# Substitutions in a nanobody against TFB5

The starting design was a 123-residue nanobody modelled against general transcription and DNA repair factor IIH subunit TFB5 from Dothideomycetidae. All structures and substitution effects came from computation, not from experiment.

Target sequence: MPRAVAGVLVECDPSIKAILIKIDTEHNHDFIVEDIDDEHVLVKNMKQDELKRLLKEALKDTVKEPEEGSESD

Starting nanobody: EVQLVESGGGVVQPGGSLRLSCAASGFTVLPDYMYWYRQAAGIERELIASISLGGSTEYVDSVKGRFTISRDNSENTMYLQMNSLRAEDTGLYYCASTEIDLWGGRGIIWDYWGQGTLVTVSS

Predicted complex (target, then binder):
């Protein structure tokens, strides 16, 4: 059981978490309240909908292409 | 936007009753489980009751027989009937639930919390 939960707790694999961190950084840390561990982040309640939208957009791009060698493009 | 909004808190005398509500909105699929937590001053948030979509309930020992959790799936609203209230029941009461998104076979779990509703049991 989480000891101190404020906001929406997101549980996901580390590759999705990396995308969440990137989105947060690009938006002046407007989404993430706390980076808990490799598979958990705490997100502001009022920002959840926008974060979900941005995440879905980012995931559409990653699903379309193989991730061999970690090269962009 | 998924939102959980608690209501029904207030000031009540020991032995009294209150009924809390948690209105849930924005879910695309009704959550399998909804929960009530409480937090007294100086104590970490404590899970006190849960209810499944099918109506299965569980309670911690300290509230068994006094509190009853229920839900109305047609309105996506959860309730906590609190009877025989004691001073130690004073605290901020939160509802919580989870949503699971599946994206390309990858699971993302969103744990939602309300803002809390204050219950004060004063003699």
């Amino acid at each position: 059981m989480p000891r101190a939960v404020a906001g929406v707790l997101v549980e996901c694999d580390p590759s999705i978490k990396a995308i969440l961190i990137k989105i947060d950084t690009e938006h002046n840390h407007d989404f993430i309240v706390e980076d808990i561990d490799d598979e958990h982040v705490l997100v502001k309640n009022m920002k959840q909908d926008e974060l979900k939208r941005l995440l879905k957009e980012a995931l559409k791009d990653t699903v379309k292409e193989p991730e061999e060698g970690s090269e962009s493009d | 936007e998924v939102q959980l909004v608690e209501s029904g808190g207030g000031v009540v005398q020991p032995g009294g009753s209150l009924r809390l509500s948690c209105a849930a909105s924005g879910f695309t699929v009704l959550p399998d489980y909804m929960y009530w937590y409480r937090q007294a001053a100086g104590i970490e948030r404590e899970l006190i009751a849960s209810i499944s979509l099918g109506g299965s309930t569980e309670y911690v020992d300290s509230v068994k027989g006094r509190f009853t959790i229920s839900r109305d799936n047609s309105e996506n609203t959860m309730y906590l009937q609190m009877n025989s209230l004691r001073a130690e029941d004073t605290g901020l009461y939160y509802c919580a639930s989870t949503e699971i998104d599946l994206w390309g076979g990858r699971g993302i779990i969103w744990d939602y919390w309300g803002q809390g509703t204050l219950v004060t049991v004063s003699s």

Residues are numbered sequentially along each chain, not by an antibody scheme.

The nanobody engaged the target mainly through CDR3, its third hypervariable loop. Its Ile109 and Asp111 formed backbone hydrogen bonds with Glu11 and Leu9 of a target strand, while its Trp103, Ile108, Trp110 and Tyr112 covered largely hydrophobic surface. Binder Glu99 and Arg106 made salt bridges to target Lys52 and Asp13, respectively, and the binder's N-terminus lay against target Gln48.

Each variant was built on, and compared with, the best design so far, called the template.

## Arg106Glu and Trp110Tyr

This pair was predicted to be strongly deleterious. Arg106 had paired with target Asp13, and Trp110 had rested on target Val8, Val10 and Lys52, but the variant could not be placed reliably. Charge repulsion from glutamate or poorer filling by the smaller ring could each have been responsible.

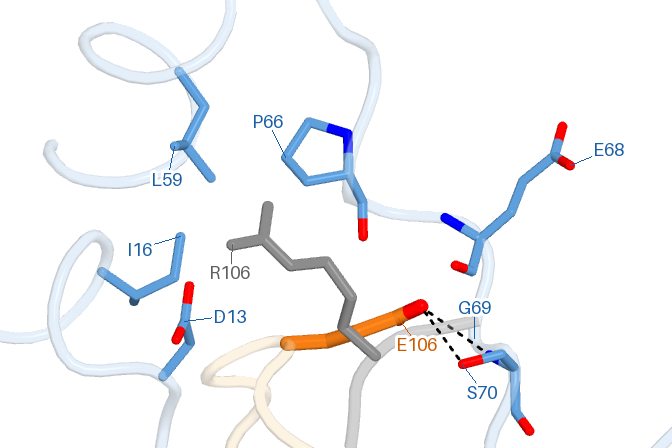
Arg106Glu with target residues including Asp13 and Ile16; the old side chain is gray, the new one orange and the target's residues blue. In every panel, a dashed line is a polar contact in that particular model; a bond that most other predictions lack is treated as absent in the text.

## Trp103Leu and Arg106Tyr

Together these substitutions were predicted to be neutral, and the template was kept. Leu103 retained tryptophan's contact with target Leu59 and added Leu55 and Lys56 on the same helix. Tyr106 still touched target Ile16 but lost arginine's bonds to Asp13 and Ser15. The gains and losses may have cancelled.

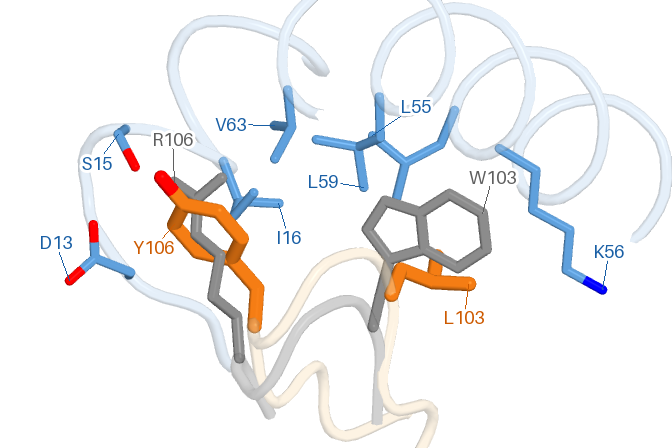
Trp103Leu and Arg106Tyr with target Asp13, Ser15, Ile16, Leu55, Lys56 and Leu59.

## Tyr112Trp

Tyr112Trp scored far below the template. Tyrosine had leaned on target Val8 and hydrogen-bonded to Lys52, whereas tryptophan yielded no dependable model of the complex. A bulkier ring lacking the hydroxyl may have fitted poorly between the target's strand and helix.

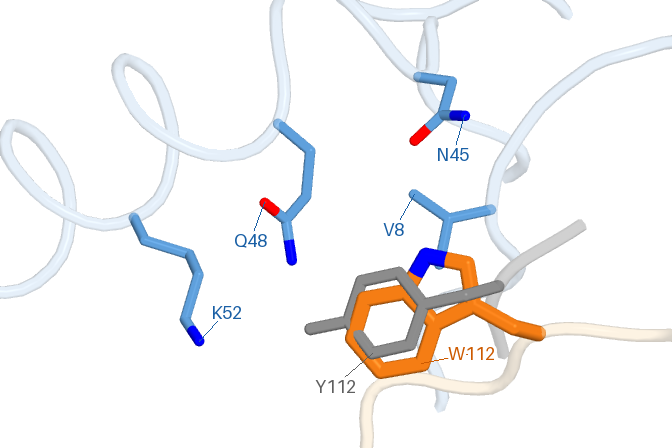
Tyr112Trp with target Val8, Asn45, Gln48 and Lys52.

## Asp111Trp

The Asp111Trp variant was predicted to bind better and became the template. Tryptophan preserved the backbone bond and packing with target Leu9 and added a hydrogen bond to Glu11. Replacing a negative charge with a hydrogen-bond donor probably suited this acidic neighbor.

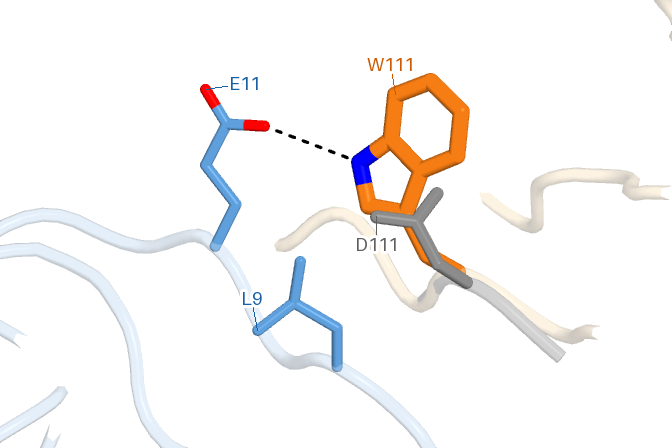
Asp111Trp with target Leu9 and Glu11.

## Glu99Val and Trp111His

This combination scored above the template and was carried forward. His111 kept tryptophan's contacts with target Leu9 and Glu11, while Val99 gave up the salt bridge to target Lys52 and made no lasting contact. The nanobody shifted, bringing its Glu1 against target Met46 and forming hydrogen bonds from its Val2 backbone to target Asn45 and from its Tyr112 to target Gln48. This repositioning may explain the gain, which could not be assigned to either substitution alone.

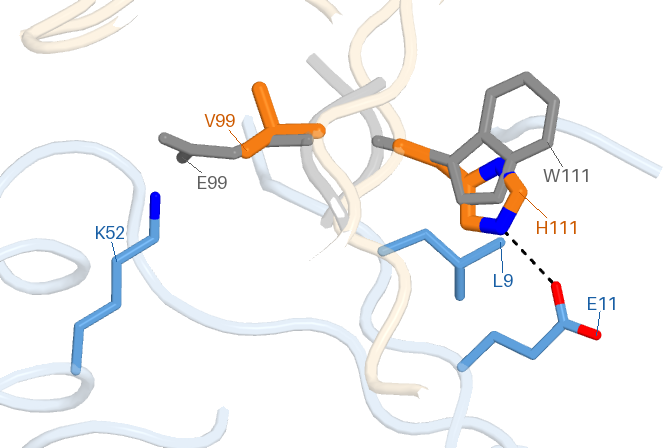
Trp111His and Glu99Val with target Leu9, Glu11 and Lys52.

## Arg106Tyr and His111Met

Predicted binding was much worse with these substitutions. The nanobody adopted a different pose, in which residue 106 left target Asp13, Ser15 and Ile16 for Leu9 and Glu11. Those had been the partners of His111, and Met111 only grazed the target elsewhere. Because Arg106Tyr had been tolerated in an earlier pair, methionine was the likelier cause, though it was not tested alone.

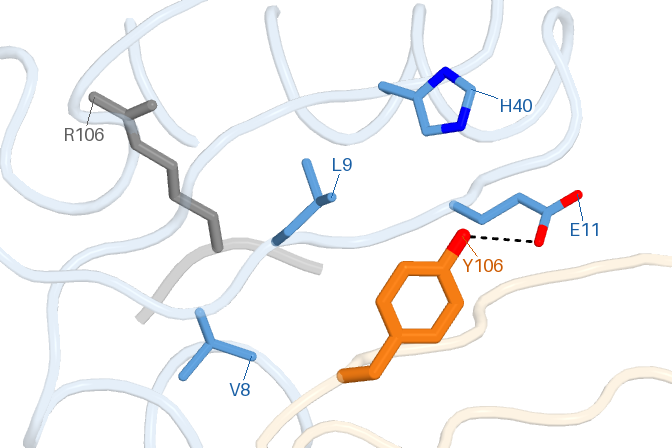
Arg106Tyr with target Val8, Leu9, Glu11 and His40, the old binder overlaid on the new pose.

## Trp103Arg and Tyr112Arg

The two arginines were predicted to be highly deleterious. Trp103 had covered target Leu59, and Tyr112 had contacted target Val8, Gln48 and Lys52. In the rearranged complex, Arg103 had no stable partner and Arg112 paired with target Asp13. The new salt bridge apparently could not compensate for the lost aromatic packing.

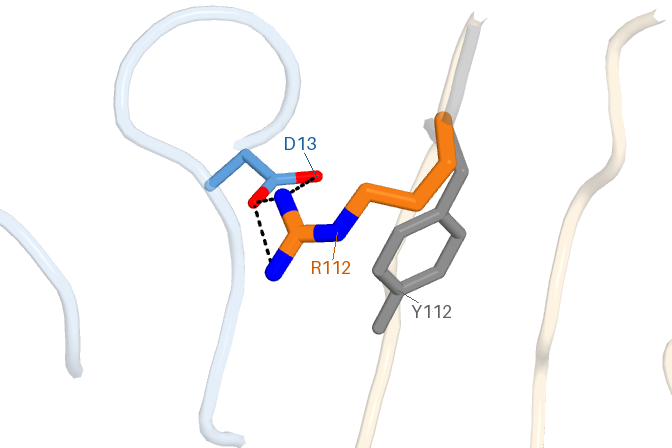
Tyr112Arg with target Asp13, the old binder overlaid on the new pose.

## Arg106Lys and His111Leu

This variant scored well below the template, by a large margin. No reliable complex emerged, so its contacts could not be read. Lysine retained the charge that had paired with target Asp13, although with fewer hydrogen-bond donors, while the leucine side chain could not reproduce histidine's bond to target Glu11.

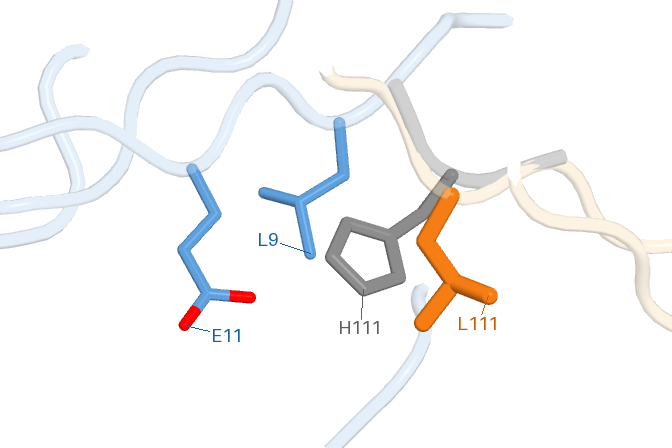
His111Leu with target Leu9 and Glu11, the double variant overlaid on the template's pose.

## His111Leu

On its own, His111Leu was also predicted to be strongly deleterious. The pose was again uncertain, so leucine sufficed to cause the kind of loss seen in the preceding pair. A purely hydrophobic side chain probably suited target Glu11 poorly. The missing hydrogen bond was unlikely to be the whole explanation, since the original Asp111 had paired with the strand without it.

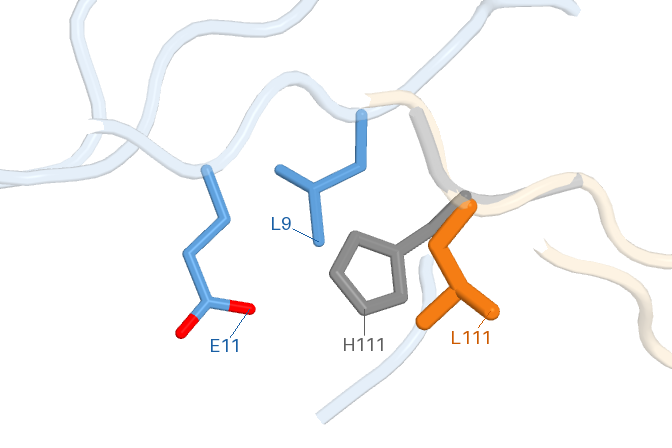
His111Leu with target Leu9 and Glu11, the single variant overlaid on the template's pose.

## Ile108Met

With Ile108Met, the nanobody was predicted to bind worse. Both side chains touched target Cys12, Ile16 and Leu55. Elsewhere, binder Trp110 gained contacts with target Val43 and Gln48, while binder Tyr112 lost its hydrogen bond to target Lys52. Flexible methionine may have supported the loop less well than β-branched isoleucine, which favors an extended backbone.

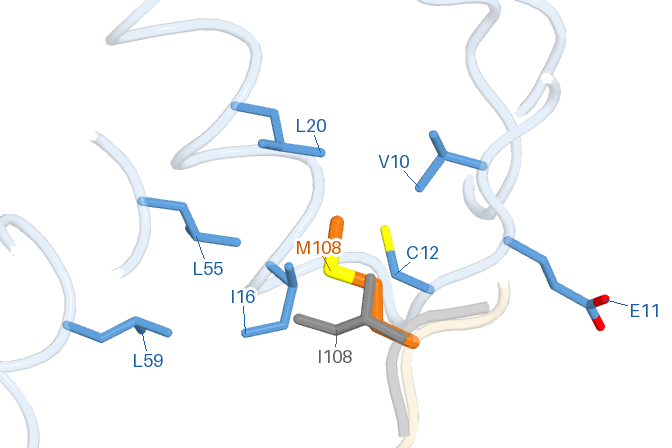
Ile108Met with target residues including Cys12, Ile16 and Leu55.

## Thr28Lys

Thr28Lys, in CDR1, scored far below the template. Threonine had only brushed target Asp49, and lysine found no steady partner despite its complementary charge. The pose shifted, but these sparse contacts did not explain so large a loss.

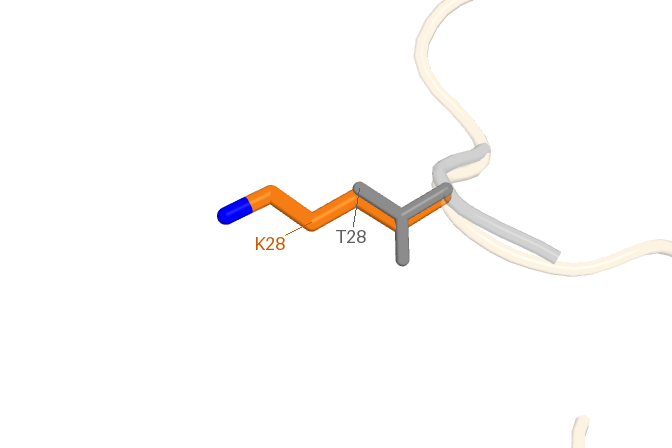
Thr28Lys, the old binder overlaid on the new pose, with no target residue near enough to draw.

## Arg106His and Gly107Lys

These substitutions were predicted to be beneficial, and both entered the template. His106 stayed against target Ile16, replaced the salt bridge to Asp13 with a hydrogen bond and lost the bond to Ser15. Lys107, like glycine, only skimmed target Glu11 and Cys12, and now also Asp13. Its positive charge may have complemented this acidic stretch, but the two effects were not separated.

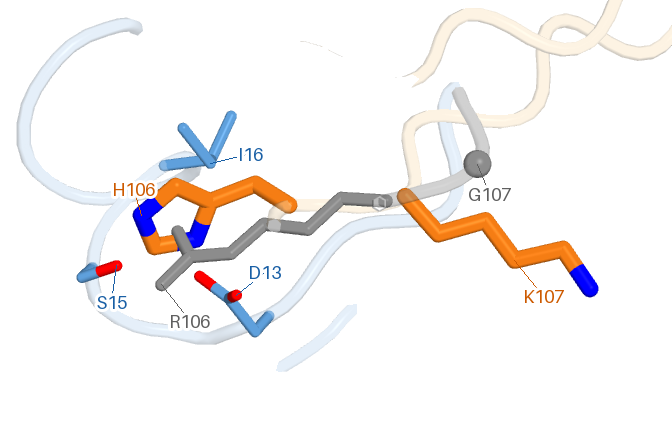
Arg106His and Gly107Lys with target Asp13, Ser15 and Ile16.

## Ile108Phe

Much weaker binding was predicted for Ile108Phe. In the new template, isoleucine contacted target Cys12 and Ile16. Phenylalanine kept both and added Leu55, while binder Val2 met target Gln48. The extra contacts did not account for the loss, though the rigid ring may have been the wrong shape for the site.

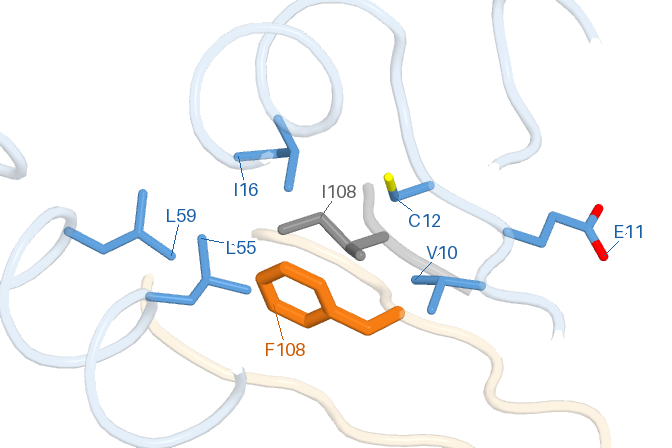
Ile108Phe with target residues including Val10, Cys12, Ile16 and Leu55.

## Ile108Leu and Tyr112Lys

This pair scored below the template. Leu108 added target Leu55 to the existing Cys12 and Ile16 contacts. Lys112 exchanged tyrosine's contacts with target Val8 and Gln48 for hydrogen bonds to Asn45 and the Gly7 backbone. Binder Trp110 reached target Gln48, but binder Val2 lost its bond to target Asn45. Losing either the β-branch or the aromatic ring may have outweighed the additions.

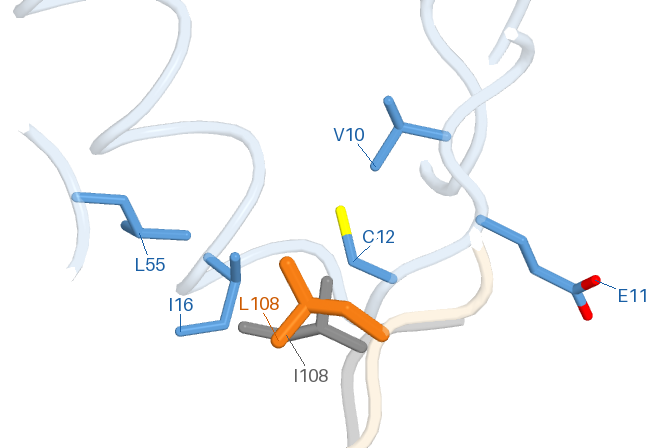
Ile108Leu with target Val10, Glu11, Cys12, Ile16 and Leu55.

## Trp103Ser and Trp110Arg

Replacing both tryptophans was predicted to be severely deleterious. Trp103 had lain on target Leu55 and Leu59, and Trp110 on target Val8, Val10 and Lys52. The variant had no trustworthy pose. Small serine and charged arginine were presumably poor covers for this largely nonpolar surface.

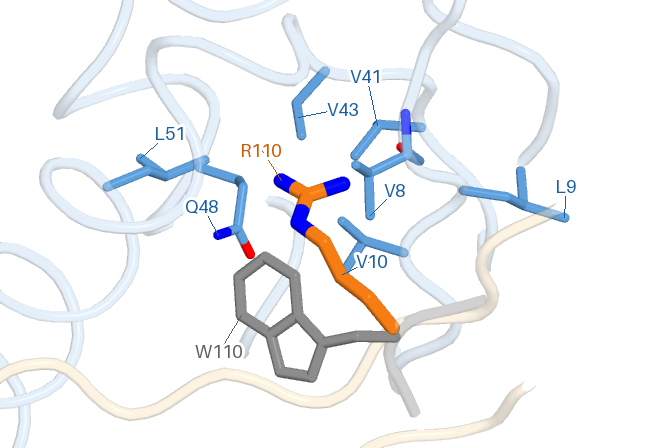
Trp110Arg with target residues including Val8, Val10 and Val43, the variant overlaid on the template's pose.

## His106Lys and Trp110Asp

This variant was predicted to bind far worse. It could not be positioned with confidence, leaving open whether Lys106 could take over histidine's contacts with target Asp13 and Ile16. Aspartate would have put a short, charged group where tryptophan had covered target Val8 and Val10, a plausible but unproven cause.

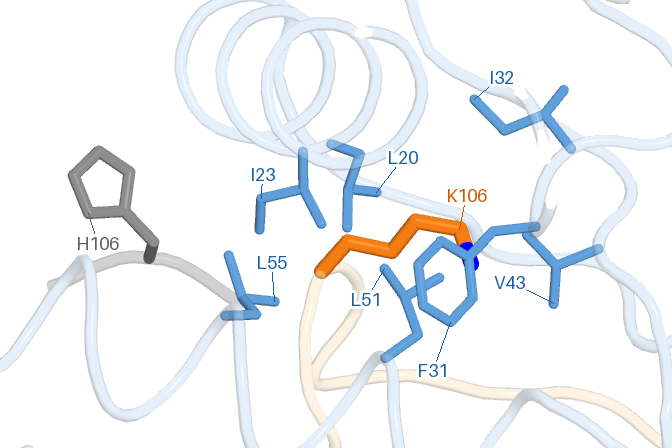
His106Lys with target residues including Leu20, Ile23 and Phe31, the variant overlaid on the template's pose.

## Leu102Asn and Lys107Arg

The pair scored about level with the template and was not adopted. Leu102 had made only glancing contact with target Pro66, and Asn102 had no consistent partner. Arg107 preserved lysine's charge and its light contact with target Glu11, Cys12 and Asp13. Both positions seemed peripheral enough to tolerate these changes.

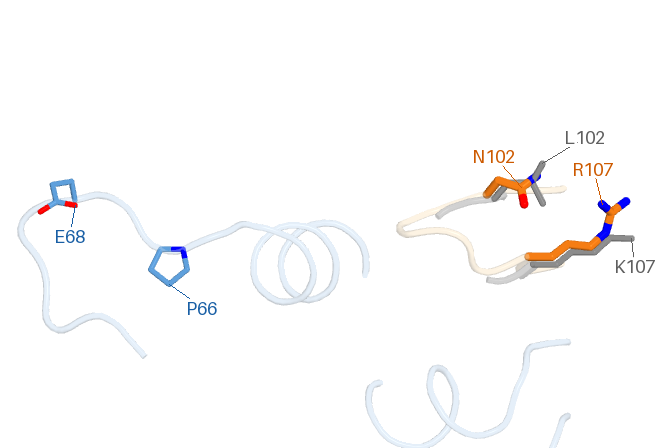
Lys107Arg and Leu102Asn with target Pro66 and Glu68.

## The resulting design

The best design carried Glu99Val, Arg106His, Gly107Lys and Asp111His. It was predicted to bind far better than the start, and its interface was modelled with confidence.

Final nanobody: EVQLVESGGGVVQPGGSLRLSCAASGFTVLPDYMYWYRQAAGIERELIASISLGGSTEYVDSVKGRFTISRDNSENTMYLQMNSLRAEDTGLYYCASTVIDLWGGHKIIWHYWGQGTLVTVSS

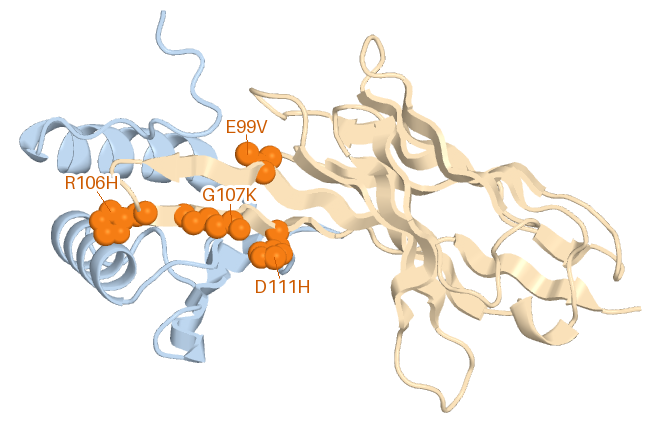
The final complex, with the target pale blue, the binder pale orange and side chains that differ from the start as orange spheres.

## What this target wants from a binder

The predictions favored a CDR3 whose residues 109 and 111 paired with the backbone of target Glu11 and Leu9. At binder position 111, a ring able to hydrogen-bond to target Glu11, histidine or tryptophan, did best. Around this pairing, the preferred binder residues were Ile108 against target Cys12 and Ile16, Trp110 over target Val8, Val10 and Lys52, and Tyr112 between target Val8 and Gln48. The models also favored a hydrophobic residue at binder position 103 facing target Leu55 and Leu59, and histidine at 106 together with a basic residue at 107 near target Asp13.

The predictions argued against methionine or phenylalanine at binder position 108, leucine at 111, tryptophan at 112 and lysine at 28. Every variant replacing Trp110 also fared poorly, although each carried a second substitution. Neither starting salt bridge remained in the best design, and added contacts often came with worse predicted binding, suggesting that strand pairing and side-chain fit mattered more.